# Designing a minibinder against a YkgJ family cysteine cluster protein

This site on the YkgJ family cysteine cluster protein from Calditrichota mixes aromatic rings, leucines and cysteines with polar loops and charges of both signs. A binder must cover the greasy surface without burying polar groups that have no partner.

Target sequence: MGEWKSDHSGVPIQENHGICLNFMKEKFYQHGLQFECTGCGNCCSNNEGYVEISEEEAVAIANFLKISEAEFLKEYVTGSKDHRWELSSQPNGDCIFLQDNRCQVYPVRPLQCRTFPFWKENLKSAYRWKLLAGECPGINQGKWHSREEIEAMLKLSD

Starting binder, 80 residues: MRSRIQEKVRKRMKEEAKEVIELVKSPNYKELKKFDLDDAIDLVEYFYNDEYNDEEIKLSEEELEEIKEKIEEVKKLQNQ

Every structure and outcome here is a model's prediction, with nothing measured in a laboratory. Mutations are always in the binder, and each variant is built from and compared with the best design so far, the incumbent.

## Variant 1

Problem: What do K8H, E16D and D39E do?

Solution: The calculation is essentially indifferent, so the starting design stays. In helix 1, His8 trades lysine's hydrogen bonds with target Asn42 and Ser45 for one with target Glu135. Binder Asp16 and Glu39 still touch target Tyr127, and Glu39 adds a hydrogen bond to target Ser125. Gains and losses may cancel.

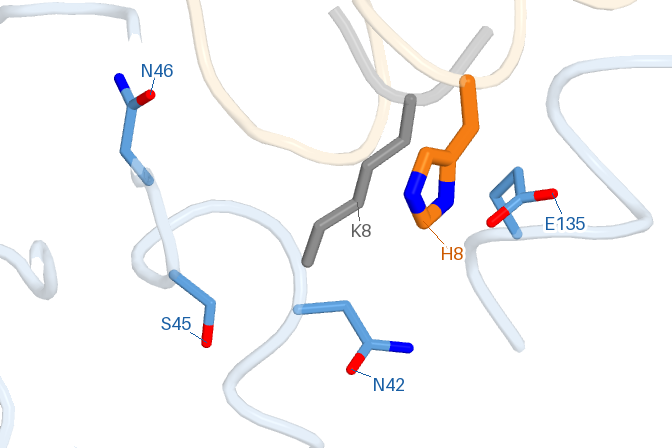
K8H, with the old side chain gray, the new one orange, and target Asn42, Ser45, Asn46 and Glu135 blue. These views use one predicted model apiece and draw its polar contacts as dashes; only those that persist from model to model count as bonds in the text.

## Variant 2

Problem: How does helix 1 take I5N, E7Q and K11A?

Solution: The variant is far less likely to bind, by the model. Binder Ile5 nestles among target Cys43, Phe116, Trp119, Leu132 and Glu135, whereas asparagine keeps only Glu135 and probably suits this largely nonpolar patch poorly. Binder Gln7 removes a repulsion with target Glu48, but Ala11 loses a salt bridge to it.

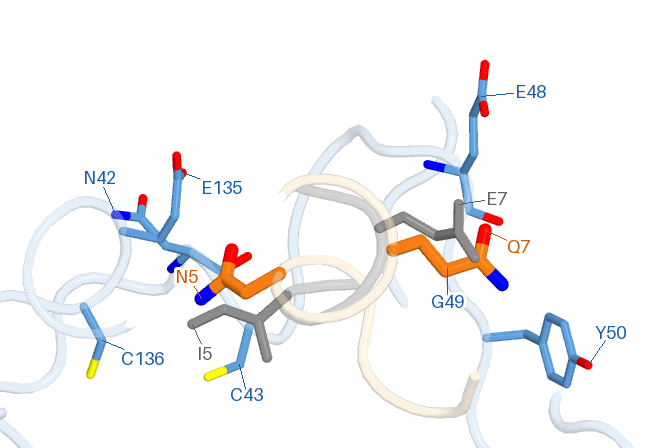
I5N and E7Q near target Cys43, Glu48, Gly49 and Glu135.

## Variant 3

Problem: What follows from the hydrophobic mutations R2I, R4L and D39I?

Solution: They are predicted to be severely damaging. Binder Arg4, in helix 1, hydrogen-bonds to target Asn46, Ser89 and Gly93; leucine lacks the polar tip and merely touches Asn46. Binder Ile2 moves its backbone hydrogen bond from target Tyr50 to Gly49, while Ile39 stays against target Tyr127. Lost polar contacts are a plausible cause.

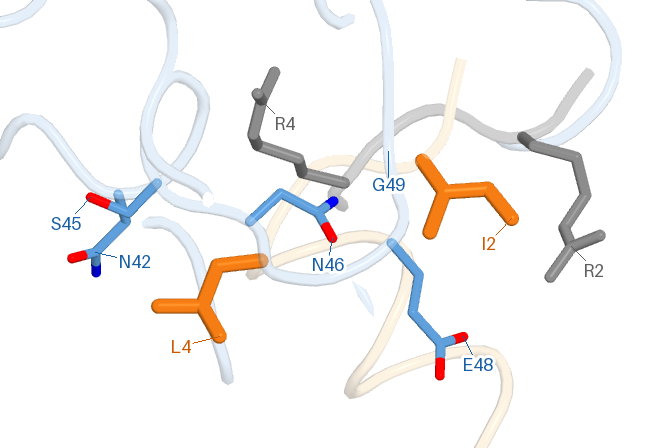
R4L and R2I near target Ser45, Asn46 and Gly49, with the old binder laid onto the new pose.

## Variant 4

Problem: How do the loop mutations M1Q, S3N and D54E fare?

Solution: This variant outperforms in silico and becomes the incumbent. Binder Gln1 largely gives up methionine's contacts, Asn3 moves from target Trp119 to Cys43, and Glu54 has no steady partner. The binder shifts, its Arg4 gaining a hydrogen bond to target Ser45 and its Lys8 a salt bridge to target Glu135. This reseating may explain the gain, though no single mutation can be credited.

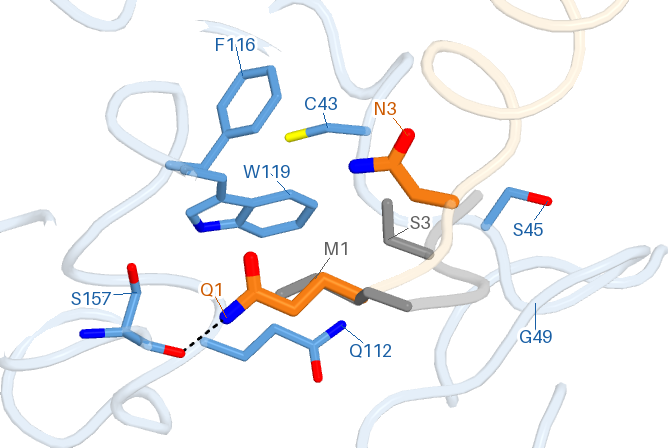
M1Q and S3N near target Cys43, Gln112 and Trp119.

## Variant 5

Problem: What is the effect of R12K, L43I and E65K?

Solution: The calculation strongly disfavors them. Binder residue 12, in helix 1, still touches target Leu131, residue 43 still touches target Tyr127, and residue 65 stays off the interface. Binder Arg4 loses a hydrogen bond to target Ser45, but contacts at the mutated positions do not explain the drop.

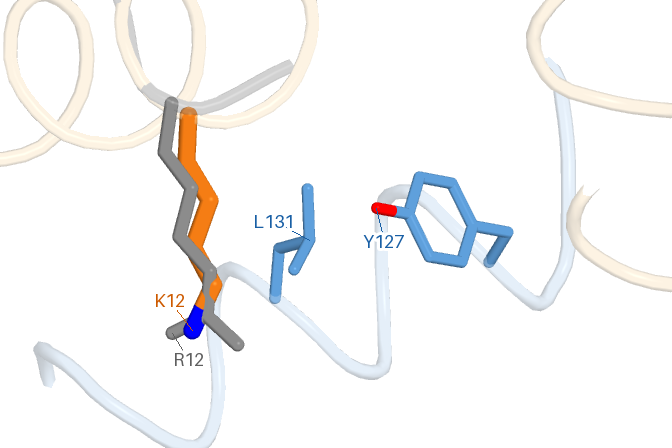
R12K beside target Tyr127 and Leu131.

## Variant 6

Problem: Do I5M, E7R and E51R change the prediction?

Solution: A much weaker binder is expected. Binder Met5 reaches target Phe116, Trp119 and Leu132, and Arg7 removes the repulsion with target Glu48. However, reversing the charge of binder loop residue 51 breaks its salt bridge to target Lys120. The pose also shifts, and binder Lys8 loses its bridge to target Glu135. These losses may outweigh the new packing.

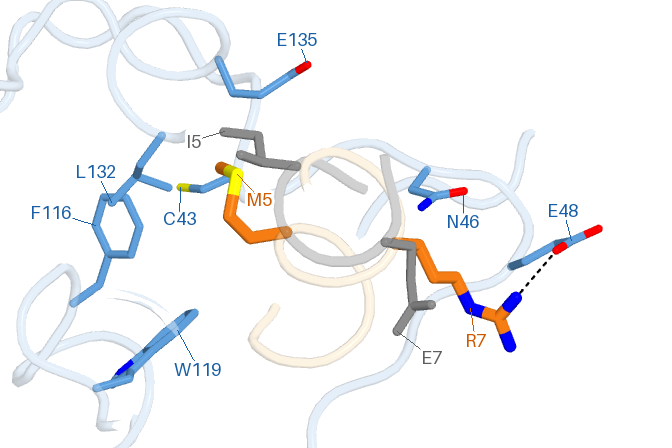
I5M and E7R near target Glu48, Phe116, Trp119 and Leu132.

## Variant 7

Problem: What happens when R12K accompanies E45L and K68E?

Solution: The variant underperforms badly in silico. Binder Lys12 retains target Leu131, while Leu45 and Glu68 only graze the target. The pose shifts and binder Asp42 loses its hold on target Tyr127, which may contribute.

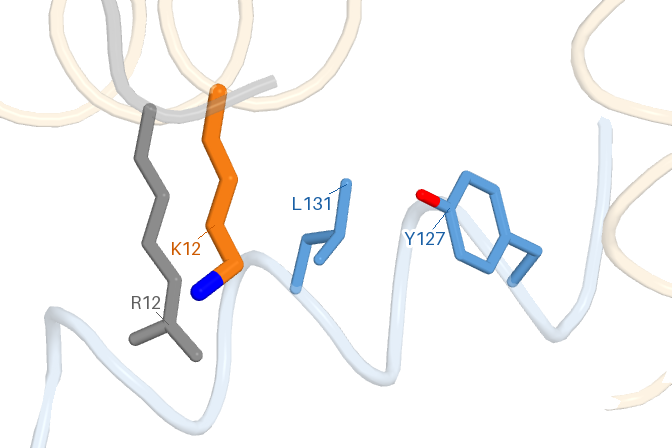
R12K with target Tyr127 and Leu131.

## Variant 8

Problem: How about R12K with K68E and K75L?

Solution: By the model, binding is less likely. Binder residues 68 and 75, in helix 4, make no lasting target contact, and Lys12 still meets target Leu131. R12K is common to three disfavored variants, suggesting that arginine's broad guanidinium group matters, but the mutation is never isolated and its own contacts offer no explanation.

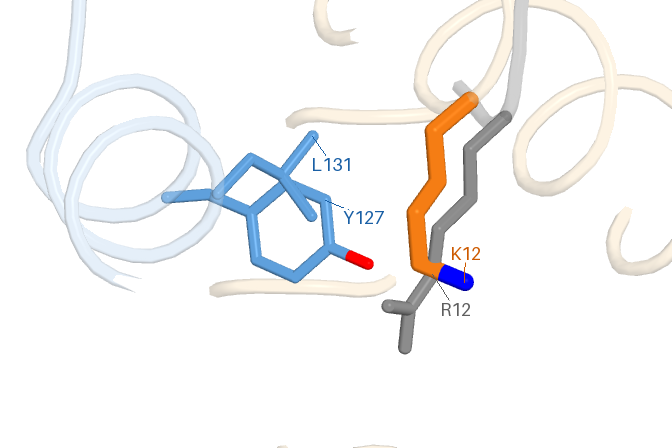
R12K next to target Tyr127 and Leu131.

## Variant 9

Problem: What do I5T, E16W and D42F bring?

Solution: Predicted binding is far weaker, and the model cannot place the binder reliably. In the incumbent, Ile5 lies against target Cys43 and Cys136, Glu16 hydrogen-bonds to target Tyr127, and Asp42, in helix 3, bonds to target Ser125 and the backbone of Ala126 and Tyr127. Threonine offers less nonpolar surface, and aromatic rings presumably cannot replace those carboxylates.

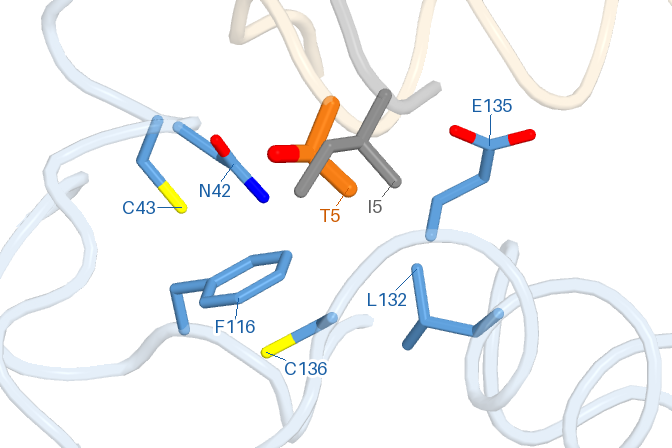
I5T among target Cys43, Phe116, Leu132 and Cys136.

## Variant 10

Problem: How does the model treat Q6S, M13Q and D42Y?

Solution: They are heavily disfavored, with no dependable pose. At stake are binder Gln6's contacts with target Trp119 and Asn122, Met13's packing against target Arg128 and Leu131, and Asp42's hydrogen bonds. Bulky tyrosine is probably a poor substitute for a short acid bonded to a backbone.

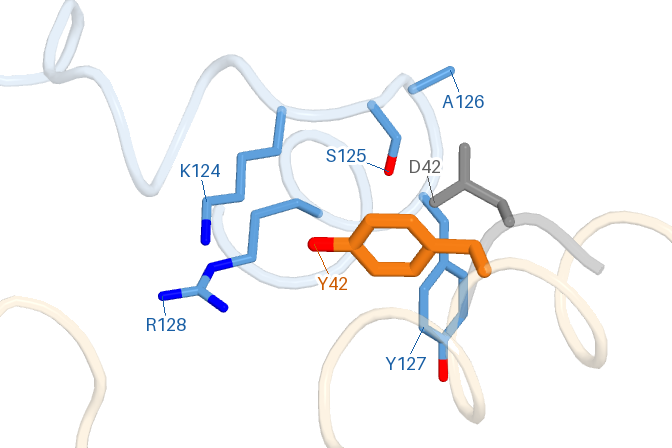
D42Y beside target Ser125, Ala126 and Tyr127.

## Variant 11

Problem: What results from R2M, R4Q and L43H?

Solution: The set is predicted to be very damaging. Binder Gln4 still hydrogen-bonds to target Ser45 but, being neutral, loses the salt bridge to target Asp94. Binder Met2 meets target Gly49, and His43 stays against target Tyr127, from which binder Asp42 detaches. Either loss could matter.

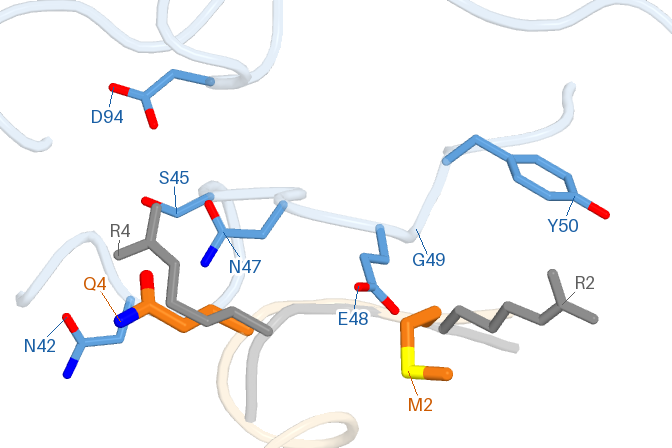
R4Q and R2M near target Ser45, Gly49 and Asp94.

## Variant 12

Problem: Where do E7A, D42L and E51R lead?

Solution: The variant falls far below the incumbent in silico, and its pose shifts. Binder Ala7 sheds the repulsion with target Glu48, but Leu42 loses aspartate's hydrogen bonds and Arg51 loses the bridge to target Lys120. Those polar links probably count for more than the relief.

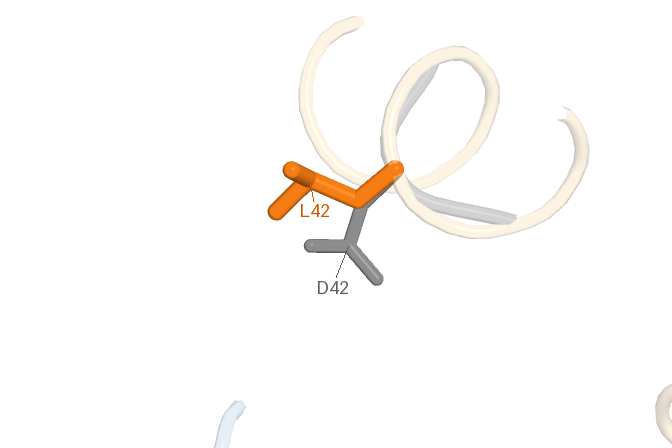
D42L, with the old binder laid onto the new pose and no target residue near enough to draw.

## Variant 13

Problem: What is predicted for R2S, Q6V and Q78K?

Solution: The calculation favors this variant, which becomes the incumbent. Binder Arg2 only skims the target, whereas Ser2 makes a backbone hydrogen bond to target Gln112. Binder Val6 gives up a hydrogen bond to target Asn122 but stays against target Trp119, whose ring may suit a nonpolar neighbor. Binder Glu7 moves from target Glu48 to Tyr50, plausibly easing repulsion, and Lys78 remains off the interface. Individual contributions are unresolved.

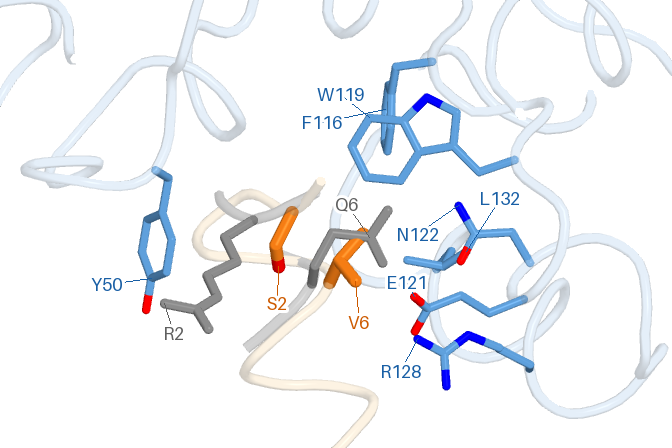
Q6V and R2S near target Tyr50, Trp119 and Asn122.

## Variant 14

Problem: How do the larger side chains of S2L, M13Y and D42W fare?

Solution: Binding becomes far less likely, by the model, and the placement is uncertain. Tryptophan cannot reproduce binder Asp42's hydrogen bonds, and binder Tyr13 may crowd target Arg128 and Leu131, though no reliable contacts confirm this.

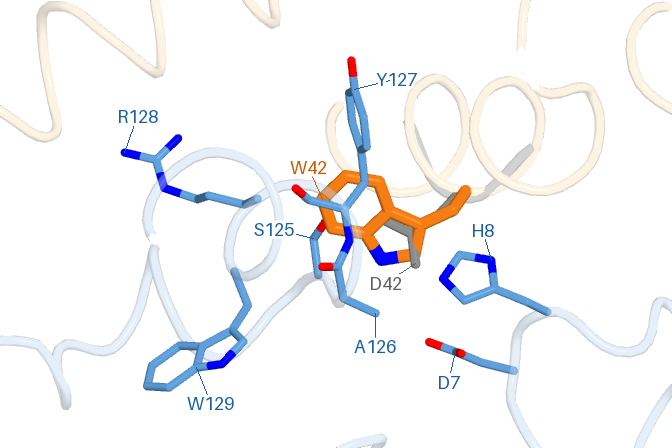
D42W near target Ser125, Ala126 and Tyr127, with the variant laid onto the incumbent's pose.

## Variant 15

Problem: What comes of E7K, E16A and Y52P?

Solution: The variant is expected to be a much weaker binder. Binder Lys7 gains a salt bridge to target Glu48, but Ala16 loses the hydrogen bond to target Tyr127, and binder Asp39 loses its bridge to target Lys130. These losses may dominate, and Pro52 could also distort its binder loop.

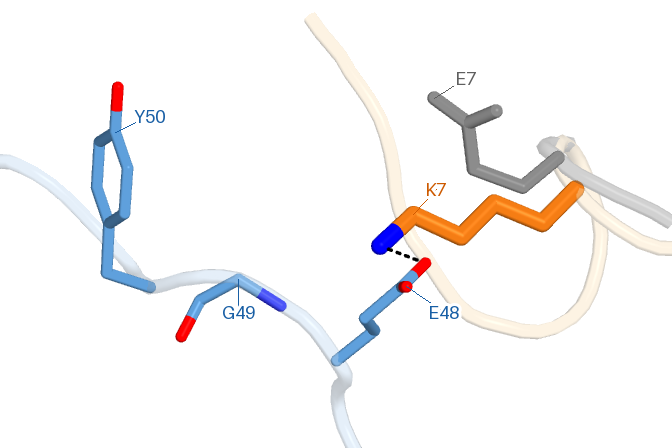
E7K beside target Glu48, Gly49 and Tyr50.

## Variant 16

Problem: What is the verdict on V9L, D42Q and D50Q?

Solution: They are strongly disfavored by the calculation. Binder Leu9 keeps valine's contacts and adds target Glu135, while Gln50 hydrogen-bonds to target Lys124. Binder Gln42 still touches target Tyr127 but loses aspartate's hydrogen bonds, suggesting that polarity alone is insufficient there.

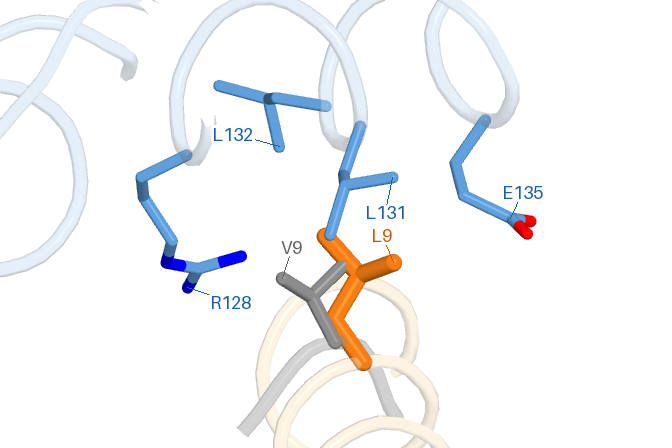
V9L among target Arg128, Leu131, Leu132 and Glu135.

## What this target wants

The best design is variant 13, carrying M1Q, R2S, S3N, Q6V, D54E and Q78K. It far outperforms the start in silico, and its interface is confidently predicted.

Final sequence: QSNRIVEKVRKRMKEEAKEVIELVKSPNYKELKKFDLDDAIDLVEYFYNDEYNEEEIKLSEEELEEIKEKIEEVKKLKNQ

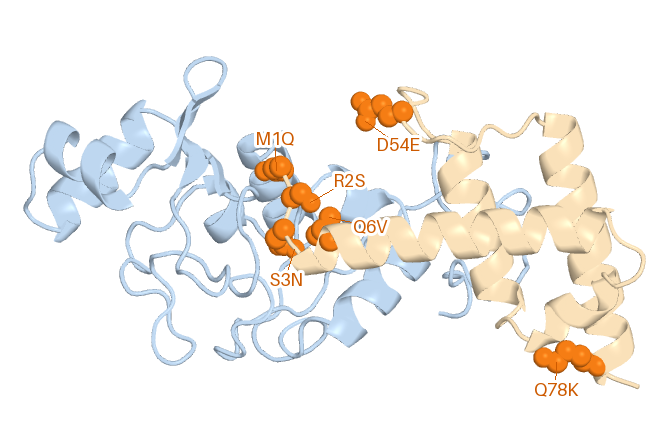
The final complex, with the target pale blue, the binder pale orange, and side chains that differ from the start as orange spheres.

The predictions favor a nonpolar face on binder helix 1: Ile5 against target Cys43, Phe116 and Cys136, Val6 against target Trp119, and Val9 and Met13 against target Arg128 and Leu131. Around it they favor neutral polar residues at binder positions 1 to 3, Arg4 bonding to target Ser45, Lys8 pairing with target Glu135, and arginine at position 12.

They also favor acids at binder position 42 for target Ser125 and the adjoining backbone, at 16 for target Tyr127, at 39 for target Lys130, and at 51 for target Lys120.

Because mutations come in groups, each preference is an inference. The calculations argue against replacing binder Asp42, making position 5 polar, removing the arginines at 4 or 12, or reversing the charge at 51, even when attractive new contacts appear elsewhere.